This site on deoxycytidylate deaminase poses a problem of mixed chemistry. It is built mostly of loops, in which acidic and basic side chains lie close together among tyrosines and small polar groups. A binder has to make up for the water it strips from these groups while placing its own charges among neighbors of both signs. All structures and binding outcomes here are computed predictions, and none has been measured.

Target sequence: MERFMDEARRAAQNSKDPNTQVGACIVNQEKKIVGIGYNCMPNGCDGQLPWTRSADDRLDTKYPYVCHAELNAIMNKNSADVKGCTMYVTLFPCNECAKLIIQAGISKVIYLDDKYHDTQETKASRRLLDTAGIPYEQFNC

Starting binder, a 76-residue minibinder: QSQSSSSSVDFAEAERLLELIKRRLAAARAAGSGGAGDPDARMDERRFRNLLDAMRLQDFDPEDLPELQRLARRVQ

The two are predicted to dock like this:
């Protein structure tokens, strides 16, 4: 299980985001990696969209455009679907990614870091996963 | 996150300040009839939006908290 979190951490190192690097690794019941992702711009858009955290116009920041690691791991899968898979992710999912995790049929989340645990968005993420019956646990070495 | 850096962020404080600034900016807008041209007010709203995005999209860093504190003092 350390192997799969290590793969998520390694994926995060590929991120071009200057501030926040997150990685995710999706593993099936046969312990095979079926998806890997990190936060990046959508395919074909890199080099043409801003990575800036602040600007006069919100459209000149990264925030409308950046894809989170979870989305990319689900979309970059090696199989037809990820139903019943476990997601290893370096940061606890935000509420938007929790919705994607549910809709993709991910059955368990293992996260490394939960630094945003007190925020409303993360409380919403927990409520979504709890309501959907998806267990989540922190990775401990 | 369990391995602390000297720059850990107090997210409870950051969220409290975001809500406070939101309320004060909304009150200032309600009080200003047709008050469109104040560049300081527009700058304060832009700063708030950037910090809110950083919080909501899990992109908040240690330097954002002092910036949020400065903005809160400005909009008193």
């Amino acid at each position: 299980m350390e192997r799969f979190m290590d793969e998520a951490r390694r994926a995060a190192q590929n991120s071009k985001d200057p501030n926040t690097q997150v990685g995710a690794c999706i593993v099936n019941q046969e312990k095979k990696i079926v998806g890997i992702g990190y936060n990046c711009m959508p395919n074909g858009c890199d080099g043409q969209l801003p990575w800036t955290r602040s600007a006069d116009d919100r459209l000149d920041t990264k925030y409308p455009y950046v894809c989170h690691a979870e989305l990319n791991a689900i979309m970059n899968k090696n199989s037809a679907d990820v139903k019943g898979c476990t997601m290893y992710v370096t940061l606890f999912p935000c509420n938007e990614c929790a919705k994607l995790i549910i809709q993709a049929g991910i059955s368990k989340v293992i996260y490394l870091d939960d630094k945003y645990h007190d925020t409303q968005e993360t409380k919403a993420s927990r409520r979504l996963l709890d309501t959907a019956g998806i267990p989540y646990e922190q990775f401990n070495c | 996150q369990s391995q602390s850096s000297s720059s850990s962020v107090d997210f409870a404080e950051a969220e409290r300040l975001l809500e406070l600034i939101k309320r004060r900016l909304a009150a200032a807008r309600a009080a200003g009839s047709g008050g469109a041209g104040d560049p300081d007010a527009r700058m304060d709203e832009r700063r708030f939006r950037n910090l809110l995005d950083a919080m909501r999209l899990q992109d908040f860093d240690p330097e954002d908290l002092p910036e949020l504190q400065r903005l809160a003092r400005r909009v008193q």

The binder meets the target with its first two helices, the loop from Gln58 to Asp61, and the start of its third helix. Every substitution is in the binder, and each step is built on and compared with the best design so far.

The first step is D61N, in that loop, where Asp61 forms a salt bridge with the target's Arg53. The calculation favors the substitution, and it is carried forward. Asn61 gives up the bridge and hydrogen-bonds to the target's Asn19. The binder's Asp59 and Asp64 already pair with Arg53 in the starting design, so a neutral amide may relieve crowding of negative charge while keeping a polar contact.

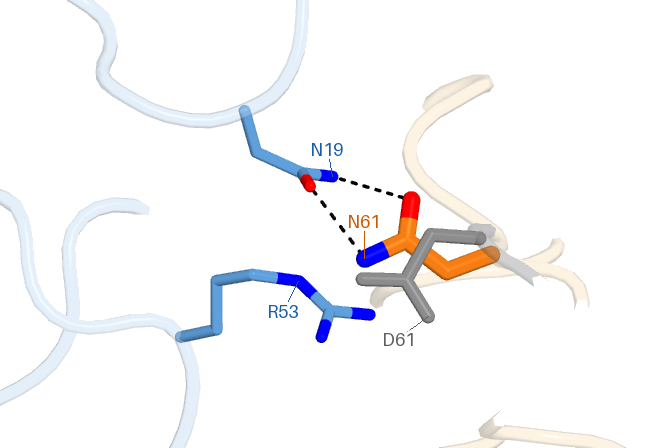
D61N beside the target's Asn19 and Arg53, with the old side chain in gray, the new one in orange and target residues in blue. Throughout, dashed lines are the polar contacts of just the one model drawn; a bond that most other predictions lack is treated as absent in the text.

The second step combines S2N, A12R and L57H. Ser2, near the N-terminus, and Ala12, in the first helix, have no lasting contact with the target, while Leu57, at the end of the second helix, rests against the target's Tyr63. This variant outperforms in silico, and all three substitutions are kept. Asn2 stays free, Arg12 reaches the target's Asp118, and His57 keeps the Tyr63 contact. A positive charge near an aspartate and a polar ring beside a tyrosine are both plausible gains, but neither is tested alone.

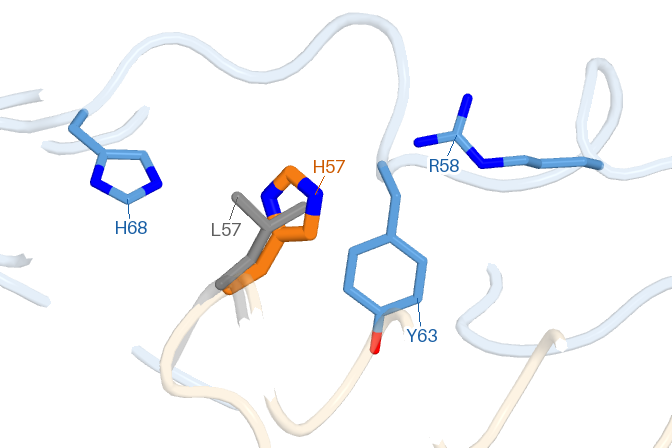
L57H with the target's Arg58, Tyr63 and His68.

Next comes A28M, at a first-helix position that does not engage the target. The calculation is indifferent, and Ala28 stays. The methionine finds no partner either. Elsewhere, the binder's Phe60 stops leaning on the target's Tyr116, at no evident cost.

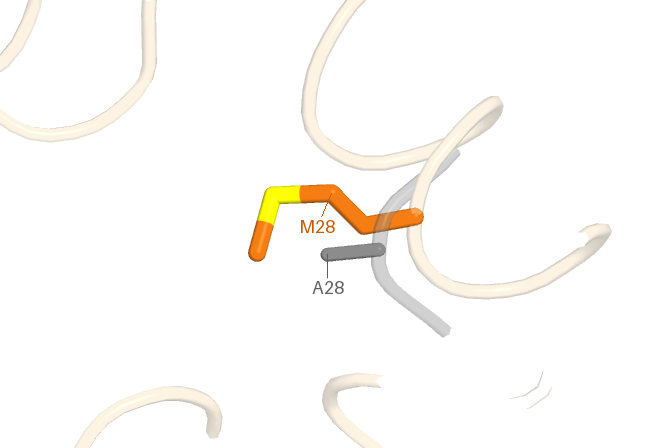
A28M, with no target residue near enough to draw.

P39A replaces a proline at the start of the second helix, also clear of the target. The result is about level with the best design so far, and the substitution is not adopted. Alanine makes no contact, and the proline's rigidity appears dispensable.

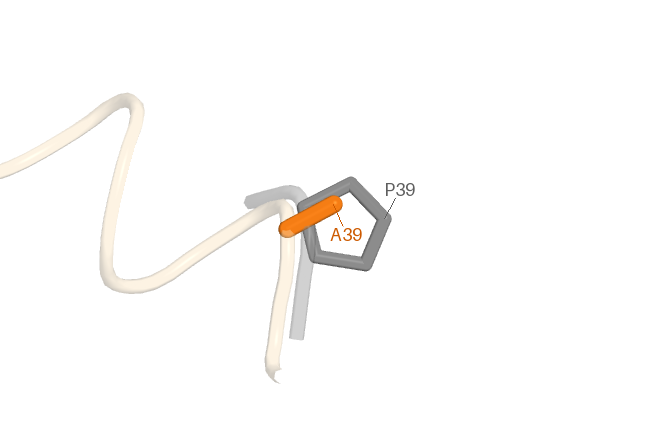
P39A, with no target residue close enough to show.

In the fifth step, A54W alters a second-helix alanine that only grazes the target's Arg53 and Tyr63. The variant is strongly disfavored by the calculation and is dropped. It cannot be placed on the target reliably, so there are no new contacts to read. Most likely an indole does not fit where a methyl group does, and it displaces the helix along with the adjoining loop. A light contact need not mean spare room.

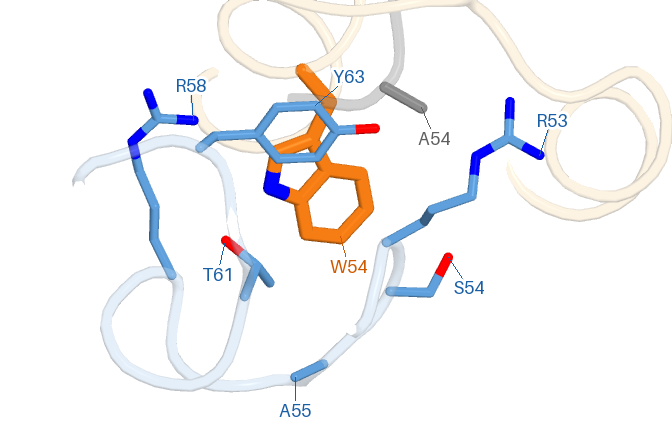
A54W among the target's Arg53, Ser54, Ala55, Arg58, Thr61 and Tyr63.

The sixth step brings together E15D, D38L and P39A. Glu15, in the first helix, lies against the target's Thr119 and Gln120 and hydrogen-bonds to the Gln120 backbone, close to the like charge of Glu121. The binder's Asp38, in a loop, and Pro39 are out of contact. The combination underperforms in silico and is set aside. The shorter Asp15 keeps the hydrogen bond and the nearby like charge but loses the snug fit, while Leu38 and Ala39 touch nothing on the target. Since P39A was neutral alone, suspicion falls on the other two or on their combination.

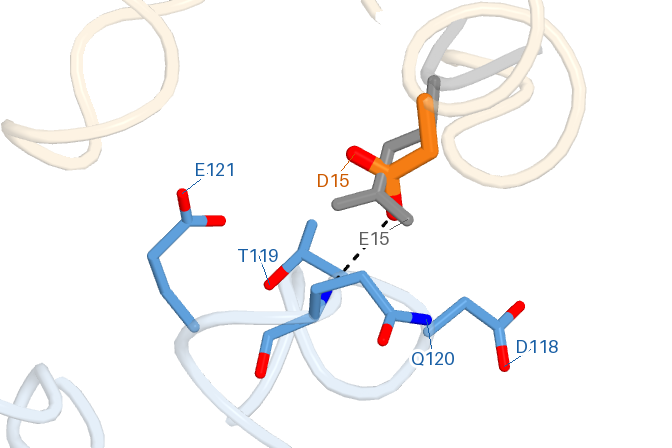
E15D with the target's Asp118, Thr119, Gln120 and Glu121.

R46I changes a second-helix arginine that lies along the target's Ala55 and Asp56 and forms a salt bridge with the latter. The calculation shows no clear preference, so Arg46 remains. Ile46 still touches Asp56, and the binder's Asn50 gains a hydrogen bond to the backbone of the target's Ala55. The salt bridge seems replaceable, perhaps because exposed ion pairs gain little over contact with water.

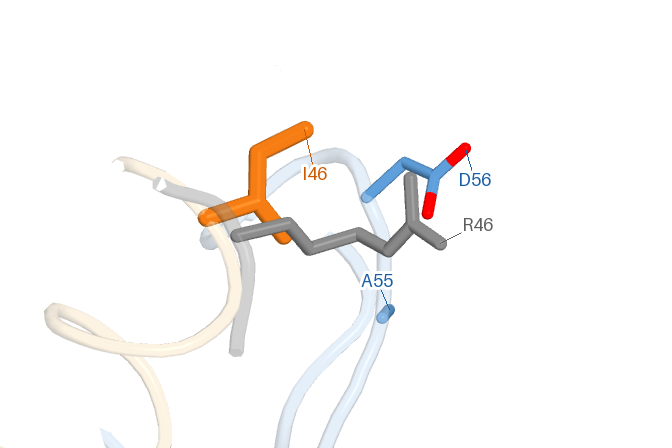
R46I beside the target's Ala55 and Asp56.

The eighth step makes E15K, D59F and F60I. Glu15 sits against the target's Thr119 and Gln120, and the backbone of Phe60 hydrogen-bonds to the target's Tyr116. Asp59 lies near the target's Asp17, but forms salt bridges with its Arg53 and Lys62, side-chain hydrogen bonds with Asn19, Thr20 and Tyr63, and backbone ones with Asn19, Arg53 and Tyr116. This variant underperforms by a wide margin in silico and is discarded. No dependable binding geometry emerges. Phenylalanine can supply none of the aspartate's polar side-chain interactions, which makes D59F the leading suspect, though the other substitutions may contribute.

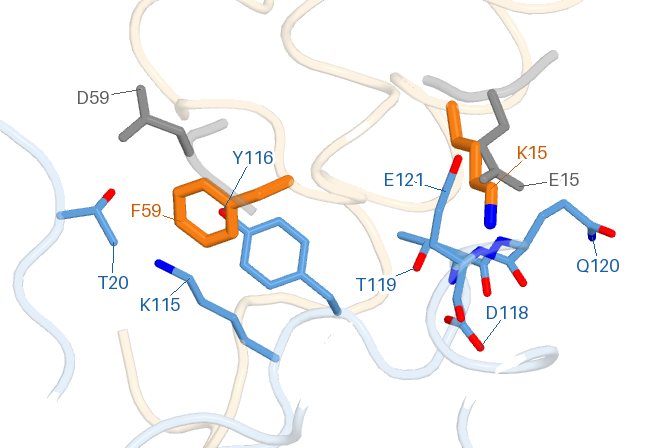
D59F and E15K, with the variant overlaid on the earlier design's pose, near the target's Thr20, Lys115, Tyr116 and Asp118 through Glu121.

R46V returns to the arginine that touches the target's Ala55 and pairs with its Asp56. Valine is favored by the calculation and joins the best design so far. Val46 simply rests against Asp56. A compact side chain may suit this spot better than a long, flexible one, but isoleucine touches the same residue without a gain, so the contacts do not explain the preference.

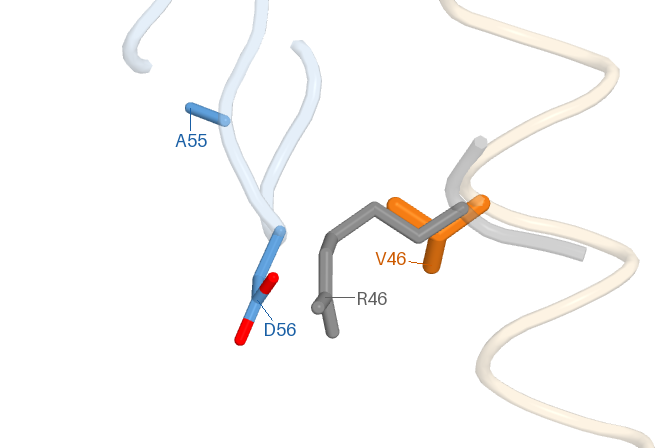
R46V next to the target's Ala55 and Asp56.

The tenth step applies V46A, R47E and N61D. Val46 touches the target's Asp56, its helix neighbor Arg47 has no regular partner on the target, and Asn61 hydrogen-bonds to the target's Asn19. The calculation disfavors the set, and none of it is kept. Ala46 still touches Asp56, Glu47 stays free, and Asp61 retains the Asn19 bond while regaining the salt bridge to the target's Arg53. The binder's Asn50 also bonds to the target's Ala55 backbone. Added contacts thus bring no advantage. Undoing the first step is a plausible cause, though the smaller alanine or the charge reversal could matter too.

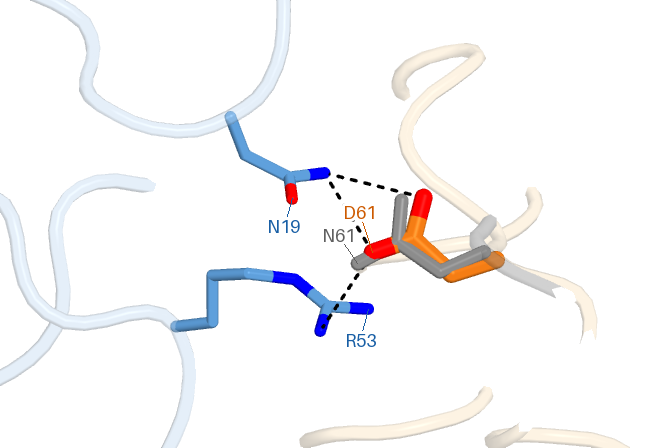
N61D with the target's Asn19 and Arg53.

E15D is then made alone, shortening the glutamate that lies against the target's Thr119 and Gln120. In silico it comes out about even, and Glu15 is retained. Asp15 again loses the close fit and keeps the Gln120 backbone bond, while the binder's Phe11 gains contact with the target's Asp118. Either acid apparently serves. This points to D38L or a combined effect in the sixth step, although the design has since changed at position 46.

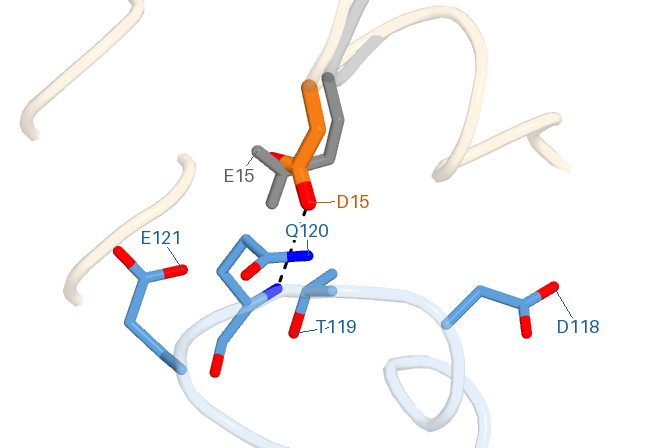
E15D near the target's Asp118, Thr119, Gln120 and Glu121.

S6D puts a charge in the N-terminal tail, where Ser6 makes no persistent contact. The calculation registers no real difference, and serine stays. Asp6 is equally unengaged, probably facing solvent.

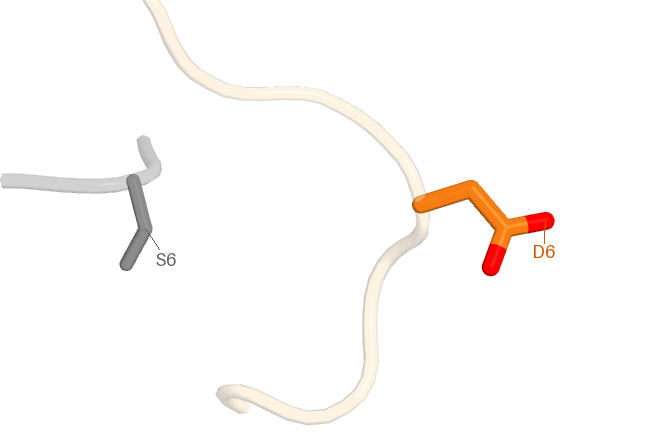
S6D, with the old binder overlaid on the new pose and no target residue near enough to draw.

The thirteenth step spreads K22R, D44M and P62A over the first, second and third helices, at positions without stable target contacts. The variant neither outperforms nor underperforms in silico and is not taken up. None of the new side chains engages the target, which probably explains the tolerance.

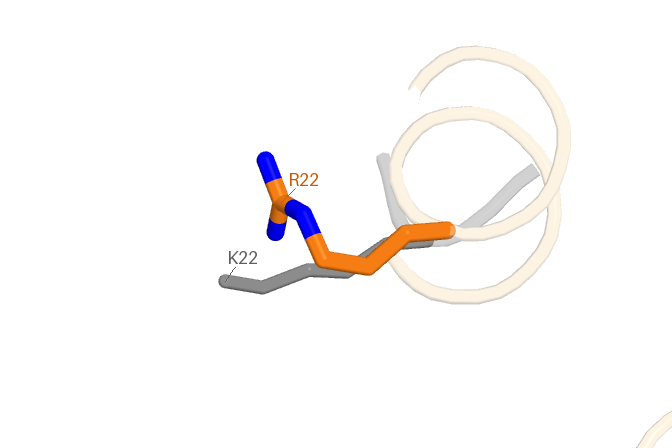
K22R, with no target residue within drawing range.

E15R, V46I and R56I follow as a group. Glu15 bonds to the target's Gln120 backbone, Val46 touches the target's Asp56, and Arg56, in the second helix, forms a salt bridge with the target's Glu121. Together they are disfavored by the calculation, leaving the best design so far unchanged. Arg15 only brushes Gln120, Ile46 stays on Asp56, and Ile56 touches Glu121 without balancing its charge. The binder's Asp53 also loses its close fit against the target's Arg58. The lost polar bonds may be responsible, but so may the departure from valine. Although position 15 is near the target's Glu121, arginine there forms no salt bridge with it.

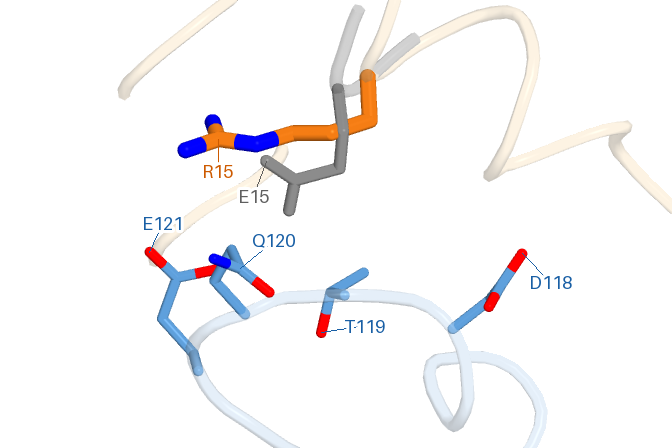
E15R with the target's Asp118, Thr119, Gln120 and Glu121.

I21V trims a first-helix isoleucine that does not touch the target. The computed outcome is essentially unchanged, and Ile21 is kept. Valine makes no contact either, and the lost carbon seems to matter little.

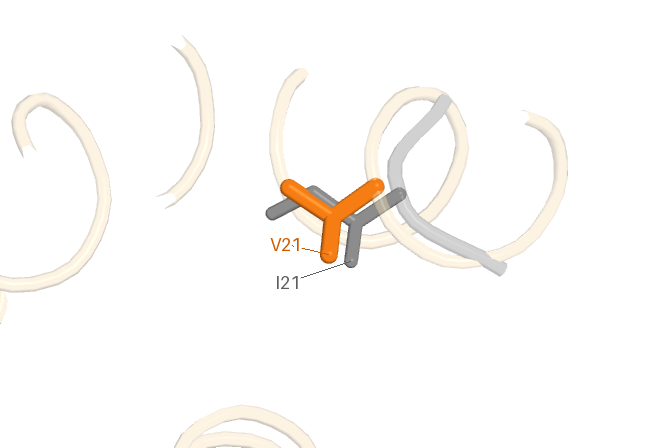
I21V, with no target residue close enough to appear.

The sixteenth step joins M55R, D59R and D64V. Met55, in the second helix, rests on the target's Thr119. Asp59 holds its polar network, including salt bridges to the target's Arg53 and Lys62, and Asp64, in the third helix, also pairs with Arg53. The calculation disfavors this variant heavily, and it is dropped. Its position on the target is too uncertain to assign contacts. Removing both acids and directing an arginine toward basic residues probably turns attraction into repulsion. Both variants that replace Asp59 fare very poorly, though neither isolates it.

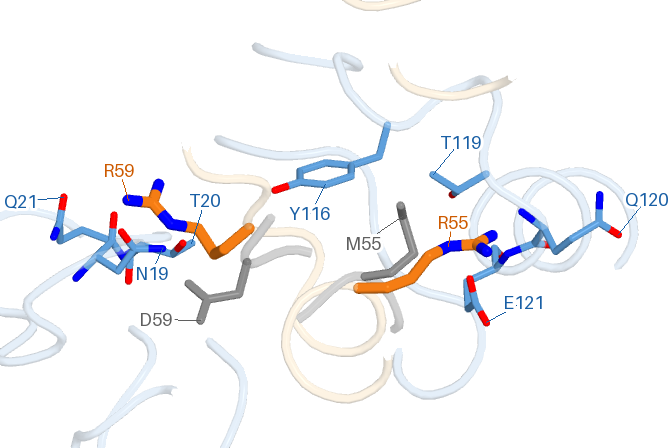
D59R and M55R, with the variant overlaid on the earlier design's pose, near the target's Asn19, Thr20, Gln21, Tyr116, Thr119, Gln120 and Glu121.

The seventeenth step consists of S4Q, R12E and R56E. Ser4, in the tail, is unengaged, whereas Arg12 now forms a salt bridge with the target's Asp118 and Arg56 with its Glu121. The variant underperforms in silico and is not kept. Gln4 remains free, each new glutamate sits near a like charge, and the binder's Met55 loses contact with the target's Thr119. Repulsion from this acidic stretch is the likely reason, although the two reversals cannot be weighed separately.

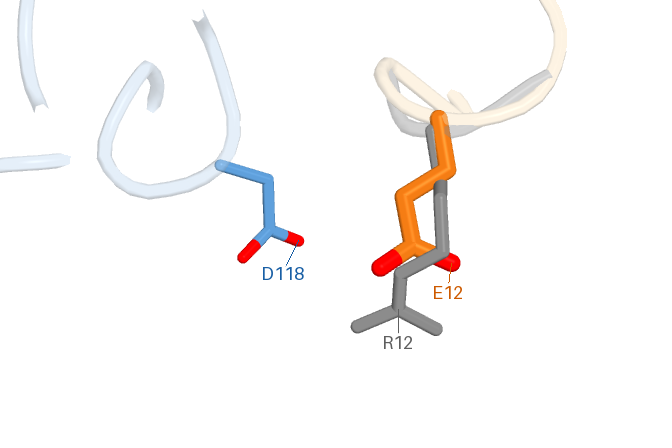
R12E beside the target's Asp118.

The best design overall is the one from the ninth step, carrying S2N, A12R, R46V, L57H and D61N. It far outperforms the starting design in silico, and its interface is predicted with confidence.

Final binder: QNQSSSSSVDFREAERLLELIKRRLAAARAAGSGGAGDPDARMDEVRFRNLLDAMRHQDFNPEDLPELQRLARRVQ

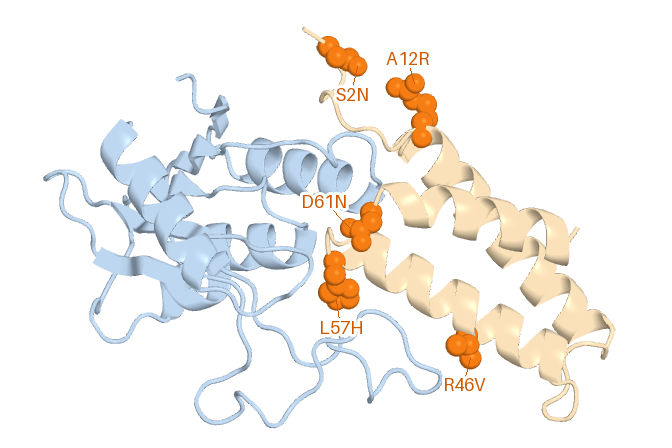
The whole final complex, with the target in pale blue, the binder in pale orange and side chains that differ from the start as orange spheres.

The predictions favor a binder centered on the loop after its second helix. Position 59 appears to need a small acid that pairs with the target's Arg53 and Lys62 and hydrogen-bonds to Asn19, Thr20 and Tyr63. The binder's Asp64 adds support at Arg53, while a neutral amide is preferred at 61. Gln58, never varied, fits against the target's Leu91, Cys94 and Tyr116 and bonds to the Phe92 backbone, and the backbone of the binder's Phe60 also holds Tyr116.

Around this center, the favored design offers arginines at 12 and 56 to the target's Asp118 and Glu121, and a hydrogen-bonding acid at 15 to the Gln120 backbone. Its Phe11 and Met55 give nonpolar cover near the target's Thr119, its His57 meets Tyr63, and its Asp53 pairs with Arg58. Valine is the preferred residue tried at 46, and alanine suits the seemingly tight space at 54.

The predictions argue against great bulk at 54 and, on the evidence of combined substitutions, against aromatic or basic residues at 59 and acids at 12 and 56. Changes confined to positions away from the target make little computed difference, and an extra salt bridge is no guarantee of stronger predicted binding.